# Side-chain replacements in a minibinder against UbiX

A lysine projects from a helix on the flavin prenyltransferase UbiX, placing a positive charge beside a patch of alanine, isoleucine and leucine. This surface was the target for a 65-residue minibinder. All structures and outcomes here came from prediction rather than measurement, and real binding may differ.

Target sequence: MYISRVFLGITGASGVIYGVKVLELLKKAGVEVHLSISKTAERVMRLETDYDVEEVKSLADYVWDEHDMTAPPASGSYPIDAVAIVPCSTKTLAAIANGITLNLITRAAEVGLKERRRVVLVIRESPLSLVHIRNMELATMAGAIVMPAAPGFYTRPKTLEELVTTFAGRVLDALGVKHSFTPRWRQAQ

Starting binder: GRSPDEEAEFQEDLQLLRGFNAKGPIDVNDPNFDPDDPEFRRNYAPLFDSDDDFRDALEALLAER

Every replacement was made in the binder and compared with the baseline, the best design up to that point.

## Trial 1

Glu12Asp, Leu16Gly and Asp49Glu came together. In helix 1, Glu12 had formed a salt bridge with target Lys91 and hydrogen bonds with His67 and Asn103, despite nearby Glu66. Leu16 had rested on target Ala94, Ala95 and Ile100, and loop residue Asp49 had grazed Thr40. Bearing these replacements, the binder was predicted to bind much less strongly. No reliable pose emerged, perhaps because the shortened side chains lost both polar reach and hydrophobic cover.

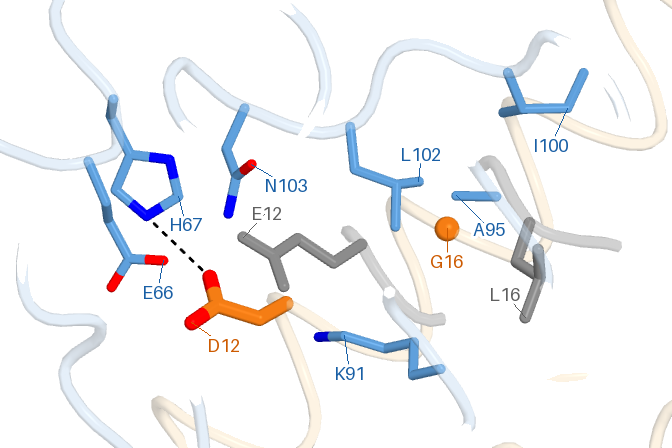
Glu12Asp and Leu16Gly near target Lys91 and Ile100, with old side chains gray, new ones orange and target residues blue. These views use one predicted model apiece and draw its polar contacts as dashes; the description keeps to bonds found in a majority of the models.

## Trial 2

Gln15Tyr, Phe20Asn and Leu47Gln replaced residues lying against target Leu102, Asn98/Ile100 and Ala94/Val131, respectively. Predicted engagement of the target waned sharply. The variant could not be placed with confidence; making two hydrophobic contacts polar at once may have been costly.

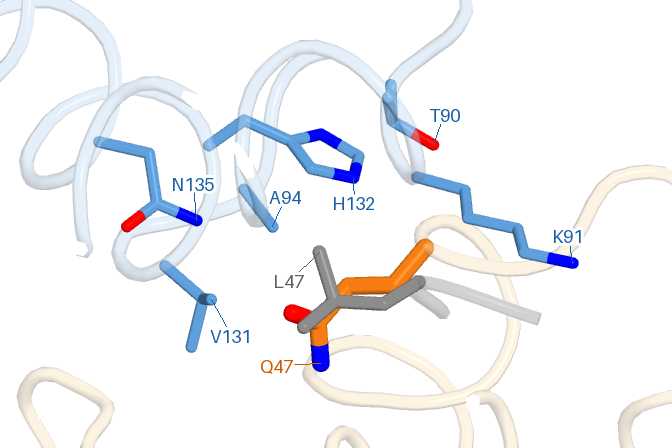
Leu47Gln near target Ala94, Val131 and Asn135.

## Trial 3

Glu9Trp, Glu12Leu and Asn43Phe were combined. Glu9 had hydrogen-bonded to target Thr40 and paired with Arg43, Glu12 had held its polar network, and Asn43 in helix 2 had touched target Val131. Relative to the baseline, the modelled interaction became weaker. Trp9 lay on target Thr40 and Arg43, Leu12 on Lys91 and Leu102, and Phe43 on Leu130, Val131 and Arg134. The added packing apparently did not repay the lost polar bonds.

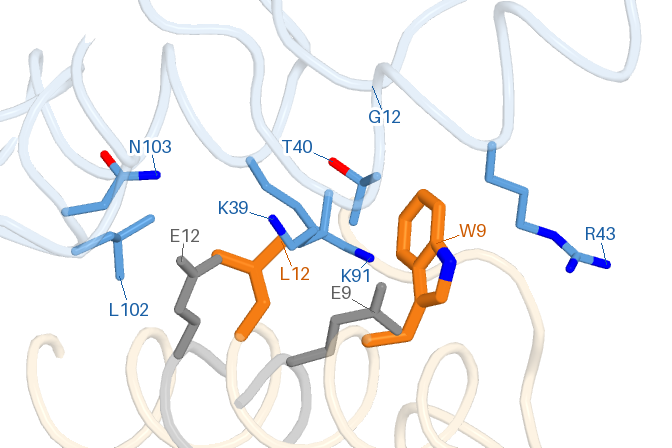
Glu12Leu and Glu9Trp near target Thr40, Arg43 and Lys91.

## Trial 4

Glu12Tyr, Gln15Ser and Asn43Ile altered the binder's contacts with target Lys91, Leu102 and Val131, respectively. Afterwards, the binder was expected to bind far more loosely. Its position was uncertain, but tyrosine cannot form a salt bridge and serine may have been too short for Leu102.

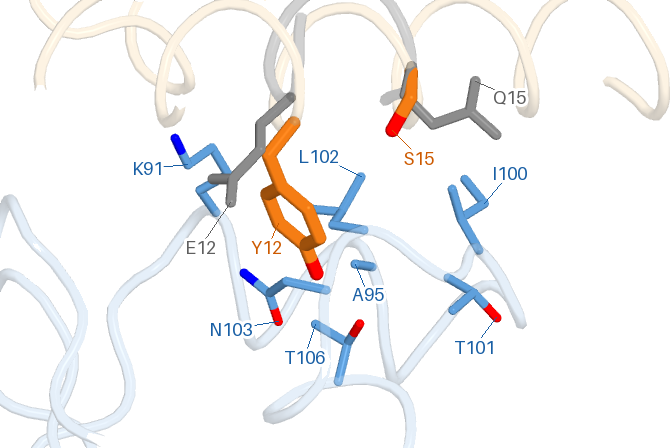
Glu12Tyr and Gln15Ser, overlaid on the earlier design's pose, near target Lys91 and Leu102.

## Trial 5

Asn43Glu put a charge on the residue touching target Val131. Bearing it, the binder had about the same predicted binding strength. Glu43 kept that contact and formed a salt bridge with target Arg134, while Glu12 lost its hydrogen bond to target His67. These changes may have cancelled, and the baseline stood.

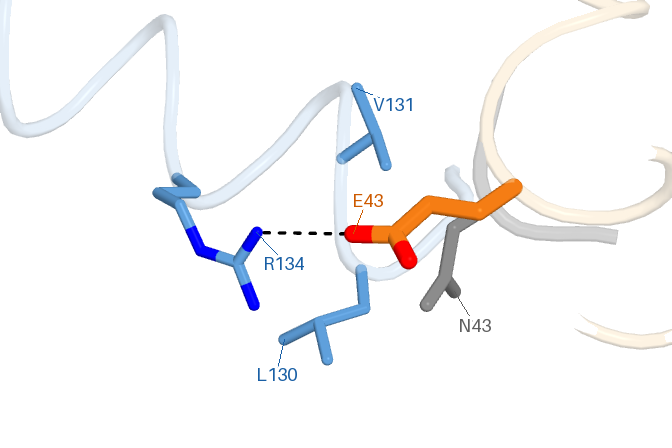
Asn43Glu near target Val131 and Arg134.

## Trial 6

Glu12Ala, Leu16Ile and Lys23Ala changed the partner of target Lys91 and two residues resting on target Ile100. Computed engagement fell steeply, leaving no dependable pose. The alanines probably gave up useful contacts, and isoleucine, branched close to the backbone, may have fitted helix 1 less well.

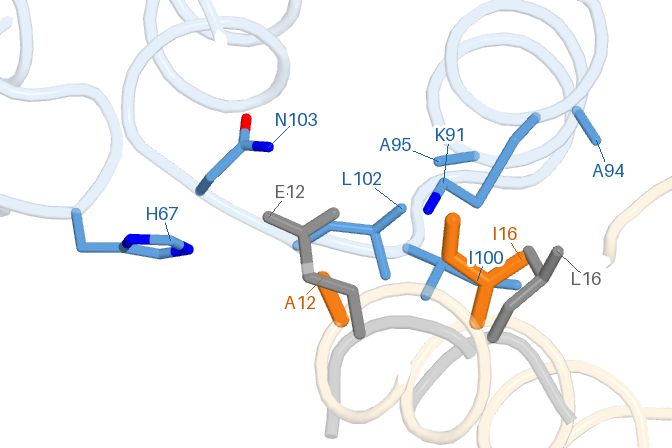
Leu16Ile and Glu12Ala, overlaid on the earlier design's pose, near target Lys91, Ala94 and Ile100.

## Trial 7

Phe20Tyr, Lys23Tyr and Asn43Gly replaced two residues touching target Ile100 and one touching Val131. The predicted interaction was weaker than the baseline's. Tyr20 hydrogen-bonded to target Asn98 and Asn135, but neither tyrosine held Ile100, and Gly43 only skimmed the target. Uncovering the isoleucine may have outweighed the new bonds.

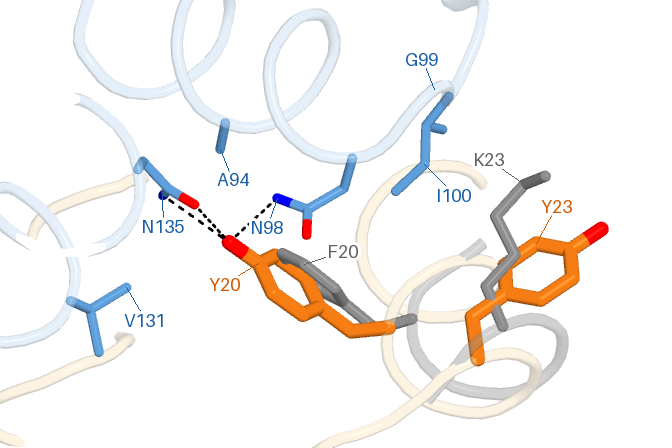
Phe20Tyr and Lys23Tyr near target Asn98, Ile100 and Asn135.

## Trial 8

Asp5Leu, Asn43Ser and Asp49Glu changed residues that had touched target Lys39, Val131 and, faintly, Thr40. The binder was then expected to bind more loosely. Leu5 merely brushed target Arg43, Ser43 scarcely reached Val131, and Glu49 found no lasting partner. Several small losses probably accumulated.

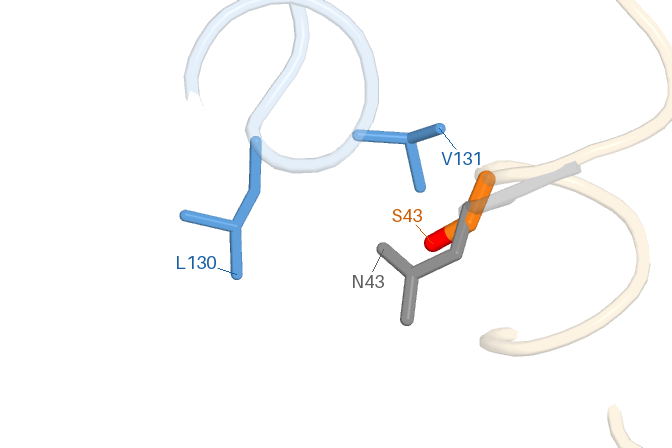
Asn43Ser near target Leu130 and Val131.

## Trial 9

Glu12Gly, Leu16Phe and Phe20Gly altered the face of helix 1 that met target Lys91, Ala94 and Ile100. With them, predicted binding was much weaker, and no pose was trustworthy. The glycines removed contacts and may have loosened the helix, while phenylalanine may have crowded the target's alanines.

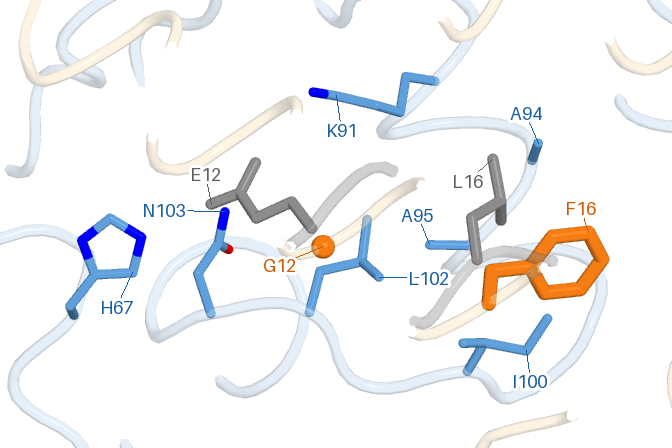
Leu16Phe and Glu12Gly, overlaid on the earlier design's pose, near target Lys91, Ala94 and Ala95.

## Trial 10

Asp13Ile, Leu16Val and Leu47Met replaced another salt-bridge partner of target Lys91 and both leucines on target Ala94. Modelled engagement dropped greatly. Ile13 hardly met Lys91, and Val16 left the Ala94/Ile100 patch for Leu102. Met47 kept the leucine's packing and added backbone hydrogen bonds to target Thr90 and Lys91, so the damage more likely arose in helix 1.

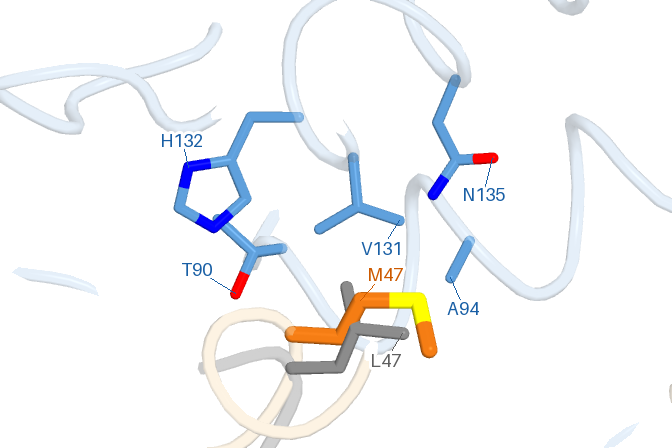
Leu47Met near target Thr90, Ala94 and Val131.

## Trial 11

Glu9Leu alone replaced the residue bonded to target Thr40 and Arg43. The computed interaction became neither stronger nor weaker, and the baseline stood. Leu9 only grazed target Lys91, while binder Leu16 and Tyr44 gained contacts with Lys91 and Val131. Glu9's polar bonds therefore seemed dispensable here.

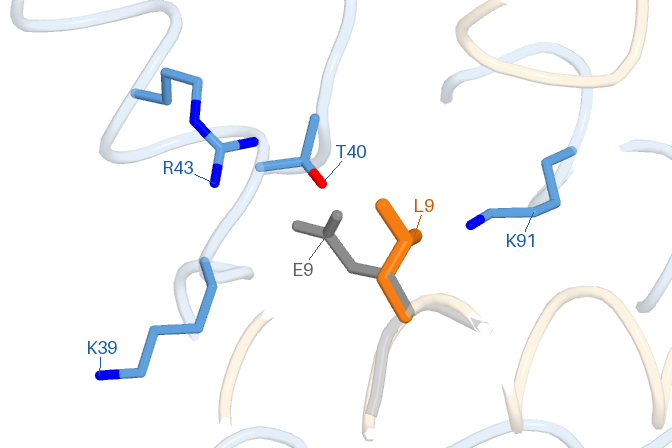
Glu9Leu near target Thr40, Arg43 and Lys91.

## Trial 12

Pro25Lys changed a loop residue with no lasting target contact. After it, the binder was expected to bind tighter, and the variant became the baseline. Lys25 just reached target Asn98 and binder Pro46 settled on Val131, but Glu12 lost its bonds to target His67 and Lys91. The contacts did not explain the gain; removing proline may have relaxed the loop.

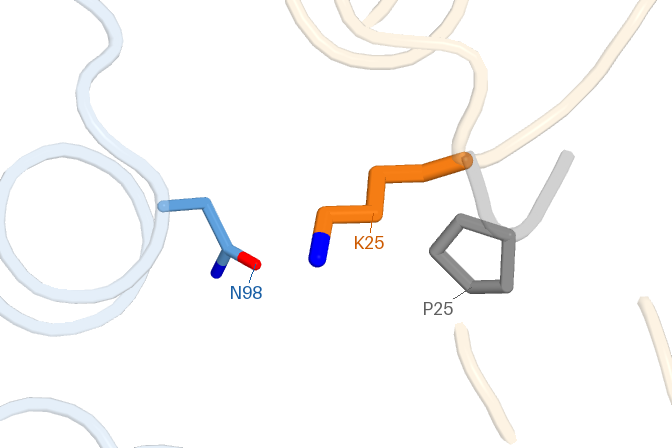
Pro25Lys near target Asn98.

## Trial 13

Gly19Ala, Asn43Gln and Leu47Gln came together. Gly19 had grazed target Ile100, Asn43 had skimmed Val131 and Arg134, and Leu47 had covered Ala94 and Val131. Bearing these replacements, the binder was predicted to bind more strongly, and all were carried forward.

Ala19 rested on Ile100, Gln43 stayed marginal, and Gln47 kept the leucine's packing while hydrogen-bonding to target Asn135. Glu12 regained its salt bridge. Alanine's methyl group and helix preference may have helped, as may the new amide bond, but none was isolated. Since Leu47Gln also appeared in trial 2, that loss probably depended on the accompanying replacements or the earlier baseline.

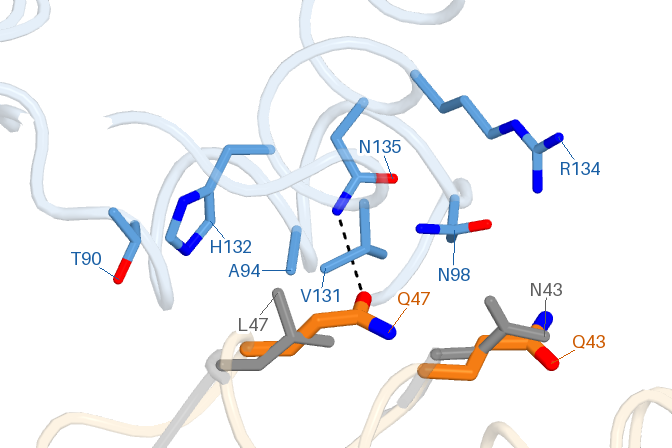
Leu47Gln and Asn43Gln near target Ala94, Val131 and Asn135.

## Trial 14

Asn21Gln lengthened a helix 1 residue that had no regular target partner. Predicted engagement persisted essentially unchanged, and the baseline stood. Gln21 also stayed clear of the target, which probably explained the indifference.

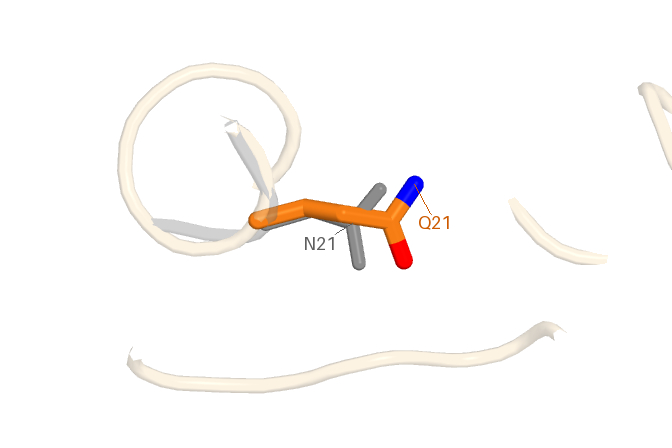
Asn21Gln, with no target residue close enough to be drawn.

## Trial 15

Asn21Gln was combined with Arg55Glu and Ala60Gly in helix 3; none of the old residues had steadily touched the target. The modelled interaction became stronger, and this variant became the baseline. The new residues also stayed off the interface, yet binder Phe48 and Asp49 gained hydrogen bonds to target Thr90 and Ser89, and Glu12 met Leu102. Because Asn21Gln alone had been neutral, the helix 3 replacements probably contributed, perhaps by repositioning the neighboring loop.

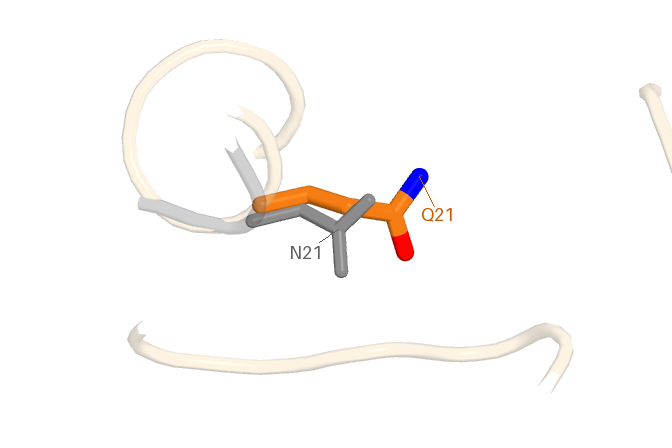
Asn21Gln, shown without target residues because none lay close enough.

## Trial 16

Asp5Leu, Glu9Met and Gln43His replaced residues touching target Lys39, Thr40/Arg43 and, lightly, Val131/Arg134. The binder was then expected to bind more loosely. Leu5 still met Lys39, Met9 lost the polar bonds, and His43 only brushed Val131. Glu9 had been dispensable earlier, so the cause was unclear, though removing two acids near the target's basic residues may have mattered.

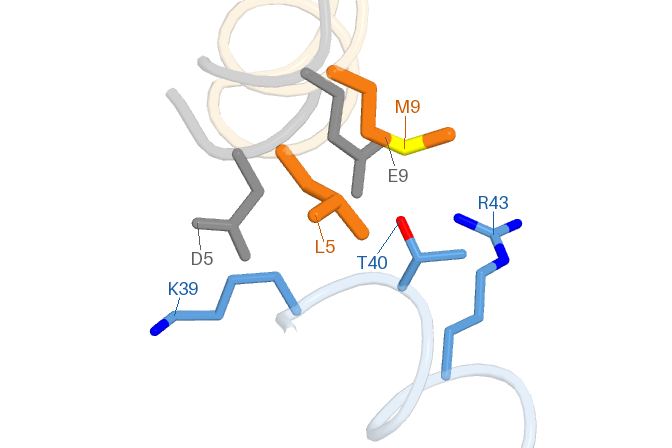
Glu9Met and Asp5Leu near target Lys39, Thr40 and Arg43.

## Trial 17

Glu12Gln, Leu16Glu and Gln47Asn changed the residues that had paired with target Lys91, covered Ile100 and bonded to Asn135, respectively. Bearing them, the binder was predicted to bind far less strongly, with no credible pose. Neutralizing position 12, charging a hydrophobic contact and shortening the amide could each have contributed.

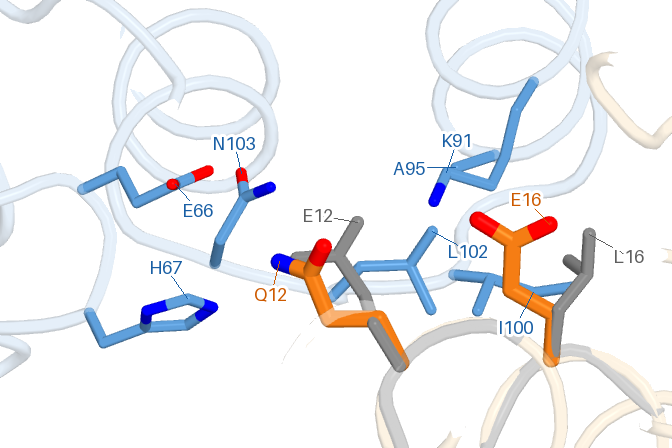
Glu12Gln and Leu16Glu, overlaid on the earlier design's pose, near target Lys91 and Ile100.

## The resulting design

The best design came from trial 15 and carried Gly19Ala, Asn21Gln, Pro25Lys, Asn43Gln, Leu47Gln, Arg55Glu and Ala60Gly. Its interface was modelled with confidence, and its predicted binding was far better than at the start.

Final binder: GRSPDEEAEFQEDLQLLRAFQAKGKIDVNDPNFDPDDPEFRRQYAPQFDSDDDFEDALEGLLAER

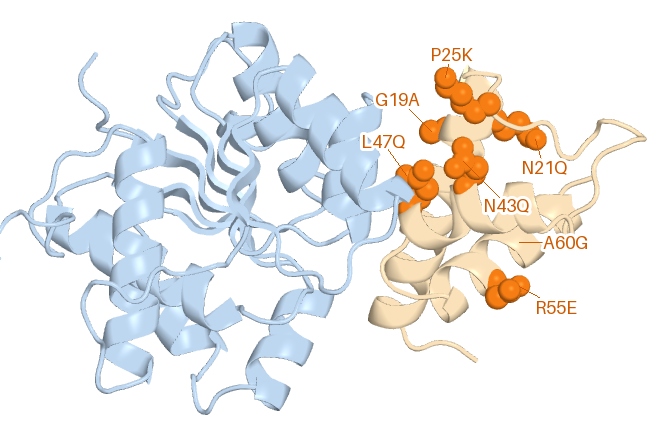
The final complex, with the target pale blue, the binder pale orange and side chains differing from the start as orange spheres.

## What the target wanted

The predictions favored acidic side chains around target Lys91, supplied by binder Glu12 and Asp13, with Glu12 also reaching His67 and Asn103. They favored nonpolar cover for target Ile100 from Leu16, Ala19, Phe20 and the stem of Lys23. Glutamine at binder position 47 combined packing on target Ala94 and Val131 with a hydrogen bond to Asn135. Beside it, binder Pro46 met target Val131 and His132, while Phe48 and Asp49 bonded to the target's Ser89–Lys91 stretch.

Binder positions 9 and 43 each tolerated a single replacement, and lysine was preferred to proline in the loop at position 25. The predictions disfavored every variant that replaced Glu12, Leu16 or Phe20, although none of these was changed alone. They argued against removing charge near target Lys91, uncovering Ile100, or changing the size or shape of the binder's Leu16.